# An antibody Fv against a DUF1905 domain-containing protein

The target is a DUF1905 domain-containing protein from Alphaproteobacteria.

Target sequence: MAFFPYAFEGAVVHHDLGGMIYTAIFLPDELAAELPFDGPRLRATGEVNDVAFAAAWQPSRGRWYMMLSKKLLRDAGLAVGDVAEVRFRIEPTDQVDAHPDIERALDADDALRRAWDALTPGKRRGWTHRVGSAKTAPTRLKRLVELTSALSGGPDPFARRSKA

Starting Fv, numbered sequentially along each chain: VH: QVQLVQSGAEVKKPGSSVKVSCKASGGDTSVANISWVRQAPGQGLEWMGGIVGKYLTTNYAQKFQGRVTITADESTSTAYMELSSLRSEDTAVYYCARLMPFFSLSTGLLLLYLAIWGQGTTVTVSS VL: QSALTQPASVSASPGQSITISCTGTSSDTGRGSIRSWYQQHPGKAPKLLIFDVSKRPSGVSHRFSGSKSGNTASLTISGLQAEDEADYYCASEPEPGVYVFGTGTKVTVL

Computed backbone of the complex, before any changes:
């Protein structure tokens, strides 16, 4: 039996992040006070209504939230407004997969995650550099949208030069 | 998985002290949330005290106040319970248990449950 | 030390259902209410069986269910099996990390 040292009940809500709307669950403040937050995110594995997940707790206005993918919501039988039971452990991970903005988008959409994992390592490094090297937030968002479009079958700027 | 491994059985004389160790291993090895529970032969479970939270706040059952000291060493992932001025009534199996915090939406409270237990340490007090 | 009252023993035949009661001395509906159950086989450490009144940890059989009404909690074992023969303790947490256990109930499978 897997042991998860932290657990809570919480509501599934909409979360608007700069024009992108995600489905999320917020960590109760009482439980957050017990966690070893030491950076801009805290990686976790666990279960939502007994369905396994791996994701990250991320800050928003003094609170912490986790994004819920469409697949996770379906497998767990959850919709916005429902109460979920979450159990998790903090992962002392020493691996960094992709840029935080990329990871948030992939955590919210299993199809994007699958498409990302199907890329060659070179393409993953290329996109990580393109998104991460943006000097401004608007440019970073633009490059993130280019990635999510390419992963969804749209134009791939690395494949050809297509500019308006 | 987290496991709690306790020190071995002890035989003590009345008036002496015993110190039982509880080492966390395998996974999350923090000892920040540990309770101690004893069980005399043929009797029920009796909470003695514990440590909770990242600041290692200690609480003791009134019955043991003044005789029990509970400590934790995060550097070795080991919690300790020391019971002094031993009497024959202190003959029991002593357990450590790791707490699981759970935020209950219905109460709005952070509750703690005794989720993982050590194997127990038998302490026998006899003349 | 025990403030929570349980029957000393309950027995039934395999396949039957039994219910173990646990009664506190206060009508506390908040933190100090009875919210957990522990199972202990002979010579073994206790095991968390039920938490938050009715929730089961992973790996605990659906044959175990918990409920509460007022200051009385109940543990029901349906489809009783030989391996259910054990001692069962309820518990409350009146302050964070402070526990009160019930007197214990020995379940015998006939």
């Amino acid at each position: 039996m897997a042991f998860f040292p932290y657990a809570f009940e919480g509501a599934v809500v909409h979360h608007d992040l700069g024009g992108m709307i995600y489905t999320a669950i917020f960590l109760p403040d009482e439980l957050a006070a017990e966690l070893p937050f030491d950076g801009p995110r805290l990686r976790a594995t666990g279960e939502v209504n007994d369905v396994a997940f791996a994701a990250a707790w991320q800050p928003s206005r003094g609170r912490w939230y986790m994004m819920l993918s469409k697949k996770l919501l379906r497998d767990a039988g959850l919709a916005v407004g429902d109460v979920a039971e979450v159990r998790f452990r903090i992962e002392p991970t020493d691996q960094v997969d992709a840029h935080p903005d990329i990871e948030r988008a992939l955590d919210a959409d299993d199809a994007l995650r699958r498409a990302w994992d199907a890329l060659t390592p070179g393409k993953r490094r290329g996109w990580t550099h393109r998104v991460g090297s943006a000097k401004t937030a608007p440019t970073r968002l633009k490059r993130l949208v280019e990635l999510t479009s390419a992963l969804s079958g749209g134009p791939d700027p690395f494949a050809r030069r297509s500019k308006a | 998985q987290v496991q709690l491994v306790q020190s071995g059985a002890e035989v003590k004389k009345p008036g002496s002290s015993v110190k039982v160790s509880c080492k966390a291993s395998g996974g999350d090895t923090s000892v920040a949330n540990i309770s101690w529970v004893r069980q005399a032969p043929g009797q029920g479970l009796e909470w003695m005290g514990g440590i909770v939270g990242k600041y290692l706040t200690t609480n003791y059952a009134q019955k043991f106040q003044g005789r029990v000291t509970i400590t934790a060493d995060e550097s070795t992932s080991t919690a300790y319970m020391e019971l002094s001025s031993l009497r024959s009534e202190d003959t029991a199996v002593y357990y450590c248990a790791r707490l699981m915090p759970f935020f209950s939406l219905s109460t709005g409270l952070l509750l703690l449950y005794l989720a993982i237990w050590g194997q127990g340490t038998t302490v026998t007090v006899s003349s | 030390q025990s403030a929570l009252t349980q029957p000393a023993s309950v027995s039934a035949s395999p396949g039957q259902s039994i219910t173990i009661s646990c009664t506190g001395t206060s009508s506390d509906t908040g933190r100090g209410s009875i919210r957990s159950w522990y199972q202990q086989h002979p010579g073994k450490a206790p095991k968390l069986l039920i938490f938050d009144v009715s929730k089961r940890p992973s790996g605990v059989s659906h044959r175990f269910s918990g409920s509460k009404s007022g200051n009385t909690a109940s543990l029901t074992i349906s489809g009783l099996q030989a391996e259910d023969e054990a001692d069962y303790y309820c518990a409350s947490e009146p302050e964070p990390g402070v526990y009160v256990f019930g007197t214990g109930t020995k379940v015998t499978v006939l």

All structures and binding effects described here were computed, not measured.

## Step 1: VL Ser58 to Asn

VL Ser58, in CDR-L2, lay against target Met1 and hydrogen-bonded to Arg87. With Asn there, predicted binding was essentially unchanged, and the parent was kept. The amide bonded to target Arg87 and Glu47 but left Met1, apparently an even trade.

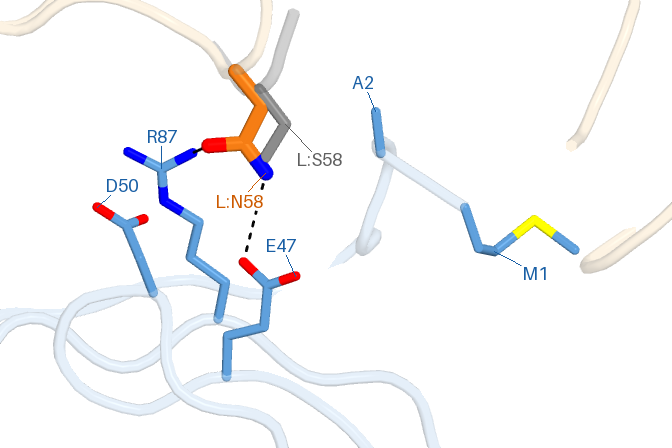
VL Ser58 to Asn near target Met1, Glu47 and Arg87, with the old side chain gray, the new one orange and target residues blue. In every panel, a dashed line is a polar contact in that particular model; the description keeps to bonds found in a majority of the models.

## Step 2: VH Asp28 to Phe

VH Asp28, in CDR-H1, only grazed target Pro5. Phe was predicted to strengthen binding, and this design became the parent. The ring settled against target Phe3 and Pro5, a nonpolar patch that probably suited it better than a carboxylate. Elsewhere, VH Pro101 gained contact with target Tyr6 and Leu31, while VH Ala115 lost Phe3.

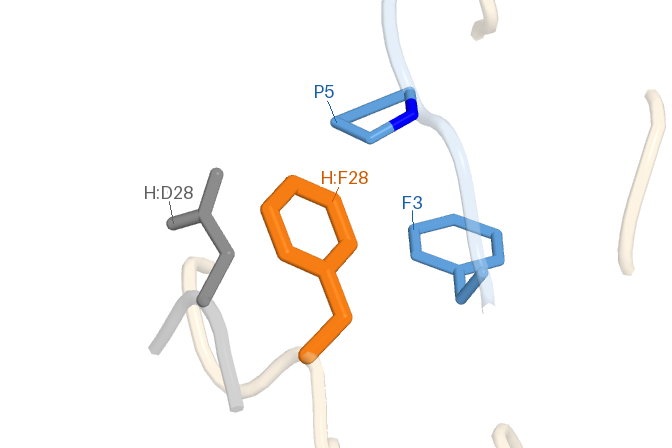
VH Asp28 to Phe, with target Phe3 and Pro5.

## Step 3: VH Phe102 to Asn

In CDR-H3, VH Phe102 lay along the target strand at Ala7, Phe8 and Glu9. Predicted binding was far weaker with Asn, so Phe stayed. The complex could no longer be modelled reliably. A small polar amide presumably could not replace the broad surface that the ring buried.

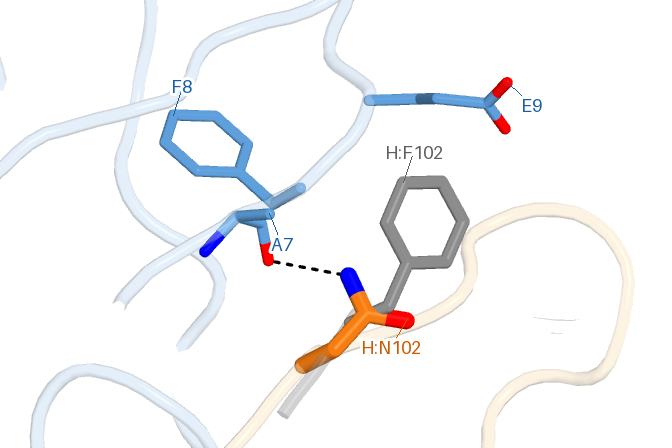
VH Phe102 to Asn, with target Ala7, Phe8 and Glu9.

## Step 4: VH Phe103 to Leu

VH Phe103 paired its backbone with those of target Ala7 and Glu9, and also contacted Phe8, Pro28 and Glu30. Leu was predicted to weaken binding greatly and was dropped. No dependable binding geometry emerged. Since Leu is also hydrophobic, the ring's size and flat shape probably mattered, perhaps by holding the backbone in register.

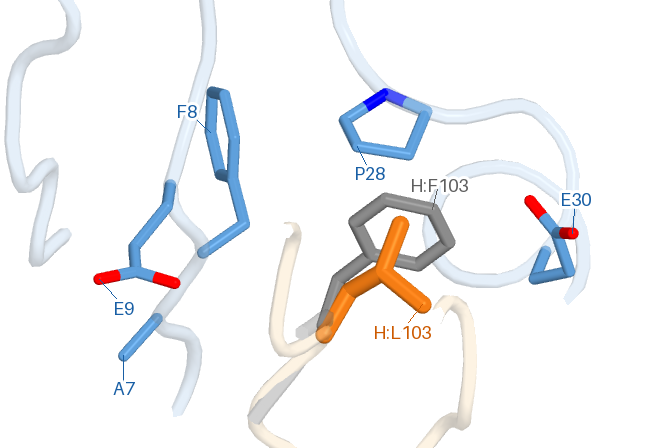
VH Phe103 to Leu, with target Ala7, Phe8, Glu9, Pro28 and Glu30.

## Step 5: VH Leu105 to Ser

VH Leu105 rested against target Glu9 and Val83, with a hydrogen bond from its backbone to Glu9. Ser made predicted binding much weaker, and the parent stood. The Fv's placement became uncertain. Ser could in principle make the same backbone bond, which points to lost nonpolar packing as the cause.

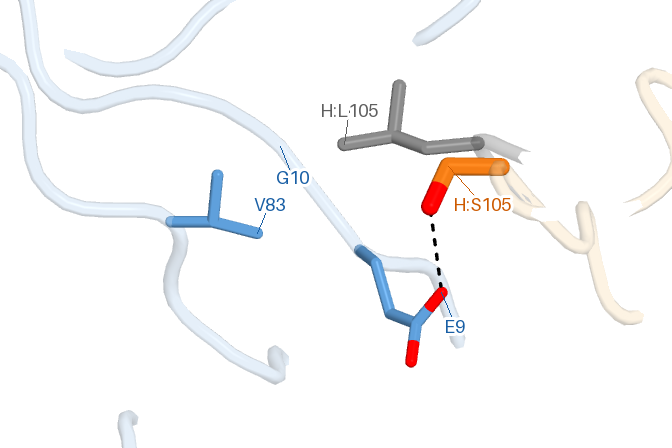
VH Leu105 to Ser, with target Glu9, Gly10 and Val83.

## Step 6: VH Ser104 to Ile

VH Ser104, between those last two positions, made only slight contact with target Glu9. Predicted binding was weaker with Ile, which was not kept. Ile reached Glu9 no better, although VH Phe28 picked up target Tyr6. The contacts do not explain the loss; a β-branched side chain may have strained the loop.

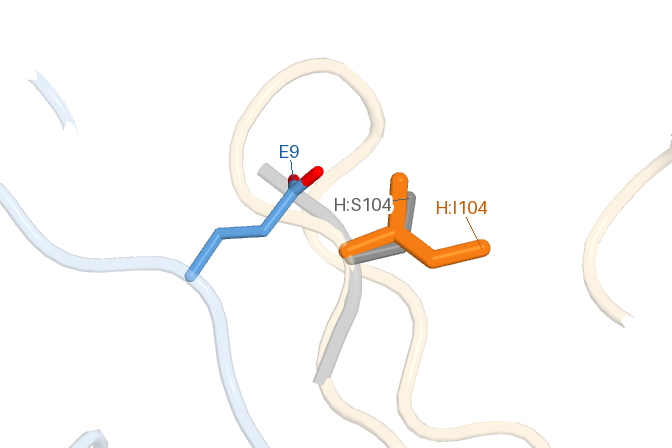
VH Ser104 to Ile, with target Glu9.

## Step 7: VH Arg98 to Leu

At the base of CDR-H3, VH Arg98 brushed target Phe3. Leu left predicted binding about the same, and Arg remained. The new side chain had no persistent target contact, suggesting that neither the charge nor the glancing touch was essential in this parent.

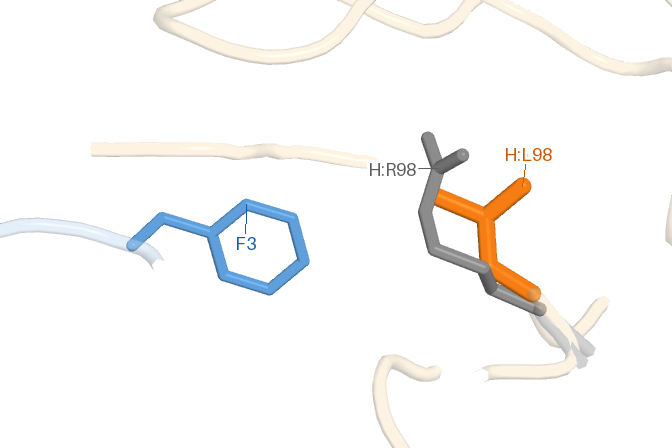
VH Arg98 to Leu, with target Phe3.

## Step 8: VH Ser104 to Lys

VH Ser104, at the fringe of target Glu9, was next replaced by Lys. This made no appreciable difference to predicted binding, and the parent was retained. Lys formed no salt bridge and stayed peripheral. New contacts elsewhere, from VH Asn33 to target Glu34, VH Leu105 to Gly10 and the VL Arg56 backbone to Arg87, brought no net benefit. Tolerance of Lys suggests that Ile's problem was shape or hydrophobicity rather than size.

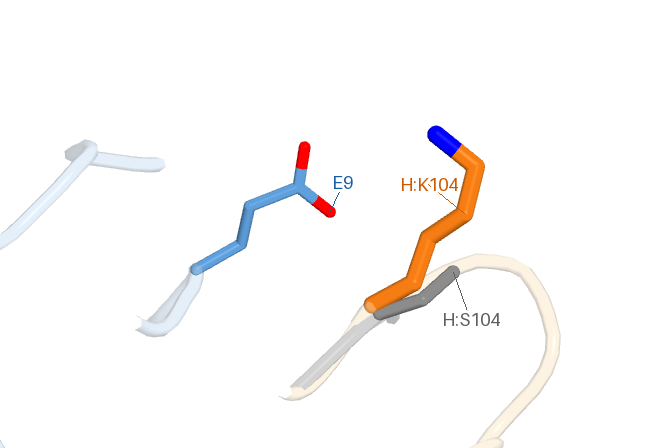
VH Ser104 to Lys, with target Glu9.

## Step 9: VH Arg98 to Lys

This substitution kept the positive charge of VH Arg98, which lightly touched target Phe3. It was predicted to weaken binding and was discarded. Like Leu, Lys made no lasting target contact, so the contacts do not explain why the two fared differently.

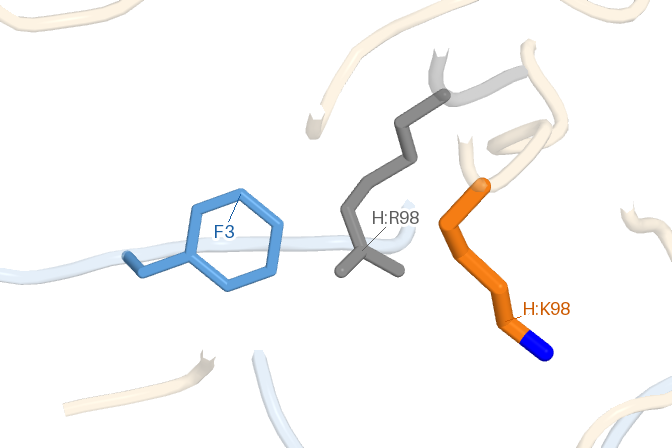
VH Arg98 to Lys, with target Phe3.

## Step 10: VH Lys54 to Arg

In the parent, VH Lys54 of CDR-H2 only skimmed target Ala33 and Glu34. Predicted binding was stronger with Arg, which was carried forward. Arg hydrogen-bonded to the Ala33 backbone, as Lys had in the starting model. Near the end of this target helix, the guanidinium group probably engaged an exposed carbonyl more steadily than an amine could.

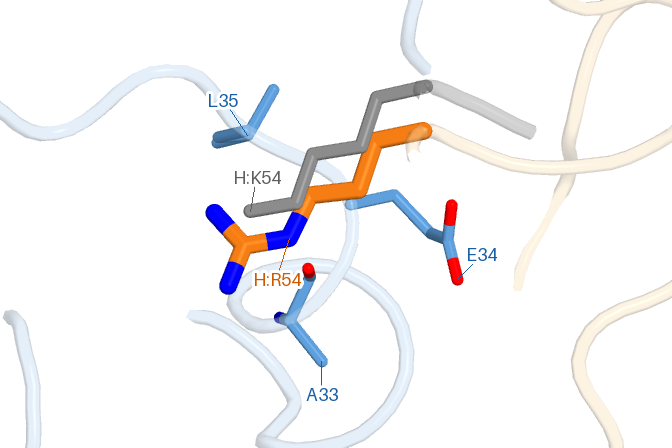
VH Lys54 to Arg, with target Ala33, Glu34 and Leu35.

## Step 11: VH Gly53 to His

The adjacent VH Gly53 had marginal contact with target Glu34. With His, predicted binding became far weaker, and Gly was kept. His found no stable partner on the target. VH Arg54 gained a bond to the target Glu30 backbone and VH Leu110 reached Glu34, while VH Met100 lost Phe3. These shifts suggest that the added bulk disturbed the loops.

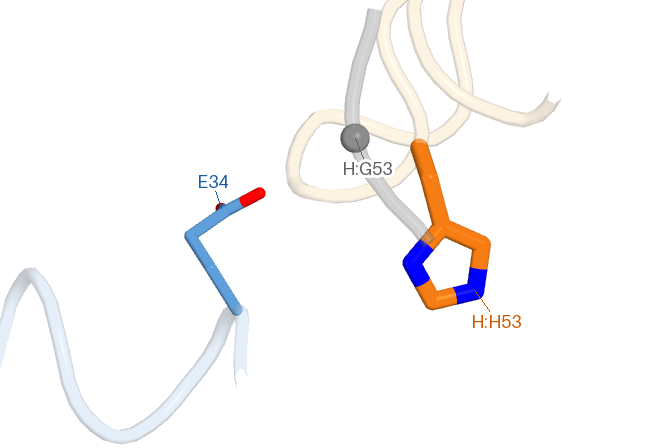
VH Gly53 to His, with target Glu34.

## Step 12: VH Leu110 to Ser

VH Leu110, in CDR-H3, leaned on the target helix at Glu30 and Leu31. Ser was predicted to weaken binding sharply and was not adopted. It kept Glu30 but lost Leu31. Despite a few new contacts elsewhere, VH Phe28 came away from target Phe3 and Pro5, and VH Met100 from Phe3. Removing a hydrophobic support seems to have shifted the whole Fv.

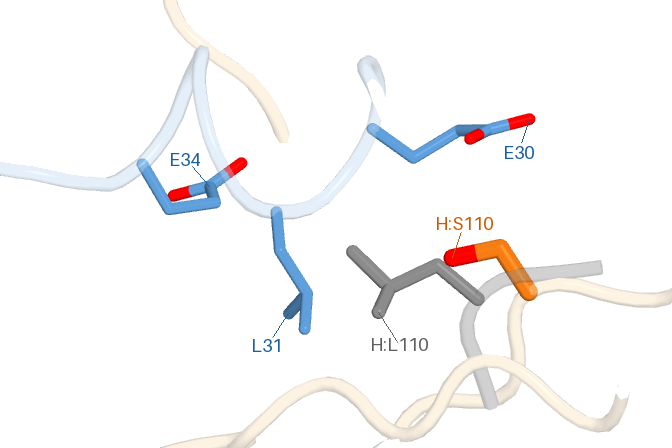
VH Leu110 to Ser, with target Glu30, Leu31 and Glu34.

## Step 13: VH Pro101 to Tyr

VH Pro101 sat against target Tyr6 and Leu31. Predicted binding was far stronger with Tyr, giving a new parent. Tyr retained both contacts, added packing and a hydrogen bond with target Glu34, and made backbone-to-backbone bonds with Pro5 and Ala7.

Proline lacks an amide hydrogen, so replacing it probably extended the pairing with the target strand, while the phenol spanned the gap to the helix. The substitution cannot separate these effects. Elsewhere, VH Gln1 gained target Met1, and VH Arg98 and Ala115 closed on Phe3 as VH Phe28 left it.

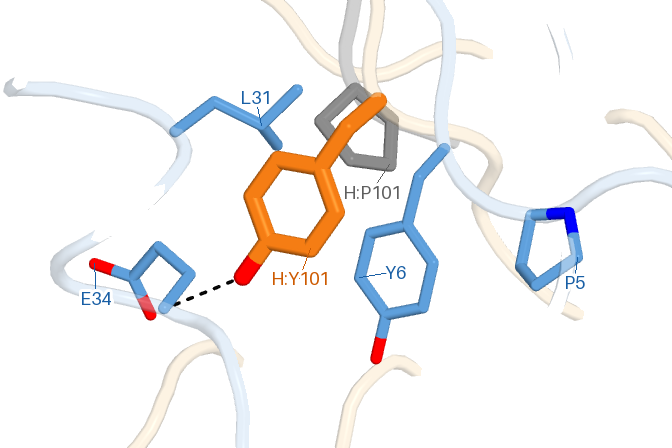
VH Pro101 to Tyr, with target Pro5, Tyr6, Leu31 and Glu34.

## Step 14: VL Gly32 to Ser

VL Gly32, in CDR-L1, had no consistent contact with the target. Predicted binding held level with Ser, and the parent was unchanged. Ser also stayed clear of the target, so its hydroxyl presumably had little to contribute.

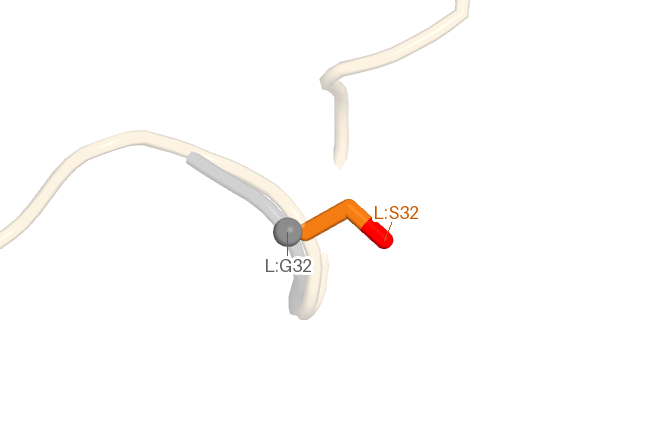
VL Gly32 to Ser, with no target residue close enough to draw.

## Step 15: VL Ser58 to Leu

By now VL Ser58 made only glancing contact with target Arg87. Leu was predicted neither to strengthen nor to weaken binding appreciably, so Ser remained. Leu met target Met1 and VH Phe28 regained Phe3, but VH Gln1 lost Met1 and VH Leu105 lost Gly10. With Asn also neutral, this position appeared permissive.

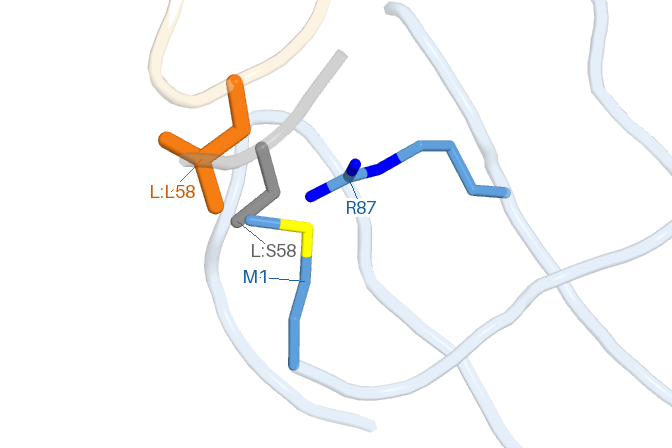
VL Ser58 to Leu, with target Met1 and Arg87.

## Step 16: VH Leu110 to Phe

VH Leu110, still against target Glu30 and Leu31, was enlarged to Phe. Predicted binding was much weaker, and Leu was retained. The ring kept both contacts and added target Glu34, while VH Gln1 lost Met1. Broader contact did not mean a better fit: the ring may have crowded the helix, where Ser had been too small and polar.

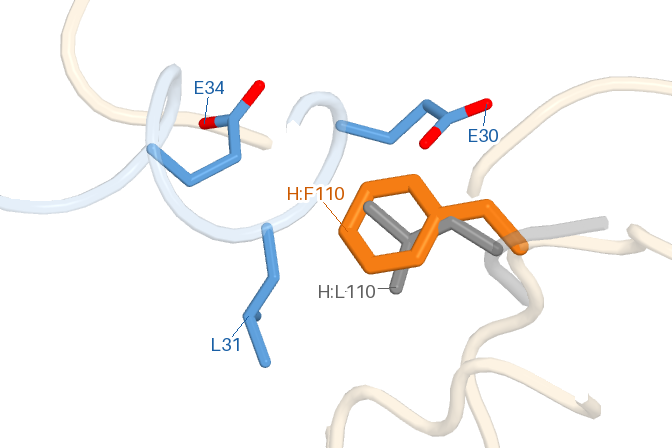
VH Leu110 to Phe, with target Glu30, Leu31 and Glu34.

## The final design

The best design came from step 13 and carried three VH substitutions: Asp28 to Phe, Lys54 to Arg and Pro101 to Tyr. Its predicted binding was far stronger than that of the starting Fv, and its interface was modelled with confidence.

Final Fv: VH: QVQLVQSGAEVKKPGSSVKVSCKASGGFTSVANISWVRQAPGQGLEWMGGIVGRYLTTNYAQKFQGRVTITADESTSTAYMELSSLRSEDTAVYYCARLMYFFSLSTGLLLLYLAIWGQGTTVTVSS VL: QSALTQPASVSASPGQSITISCTGTSSDTGRGSIRSWYQQHPGKAPKLLIFDVSKRPSGVSHRFSGSKSGNTASLTISGLQAEDEADYYCASEPEPGVYVFGTGTKVTVL

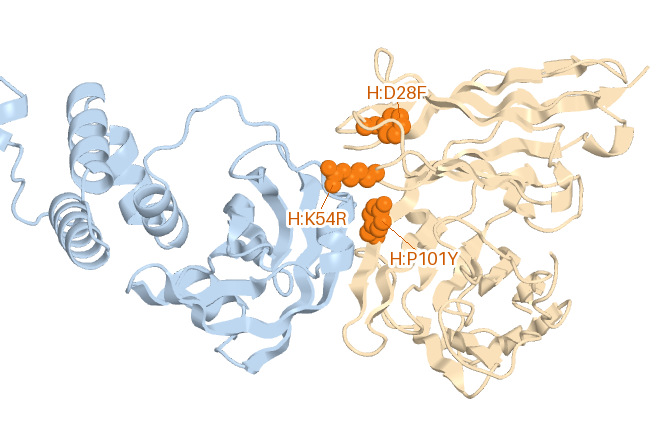
The final complex, with the target pale blue, the Fv pale orange and side chains that differ from the start as orange spheres.

## What this target wants from a binder

The predictions favored a CDR-H3 that paired its backbone with target Pro5, Ala7 and Glu9 and covered the neighboring surface with large side chains. That meant Tyr at VH 101, reaching the target helix at Leu31 and Glu34; Phe at VH 102 and 103; and Leu at VH 105, against target Val83, and at VH 110, against Glu30 and Leu31.

Around this core, they favored Arg at VH 54 near target Ala33 and Glu34, and Phe over Asp at VH 28, although its contact with target Phe3 did not persist. VH Val2, Arg98, Met100, Ala115 and Ile116 surrounded Phe3, and VL Lys55 formed salt bridges with target Glu9 and Glu85, but of these only Arg98 was varied. VL 32 and 58 were indifferent to the substitutions tried.

The predictions disfavored small polar residues at VH 102, 105 and 110, Leu at VH 103, and added bulk at VH 53 or 110. Ile at VH 104 and Lys at VH 98 were also best avoided, for reasons the contacts left unclear.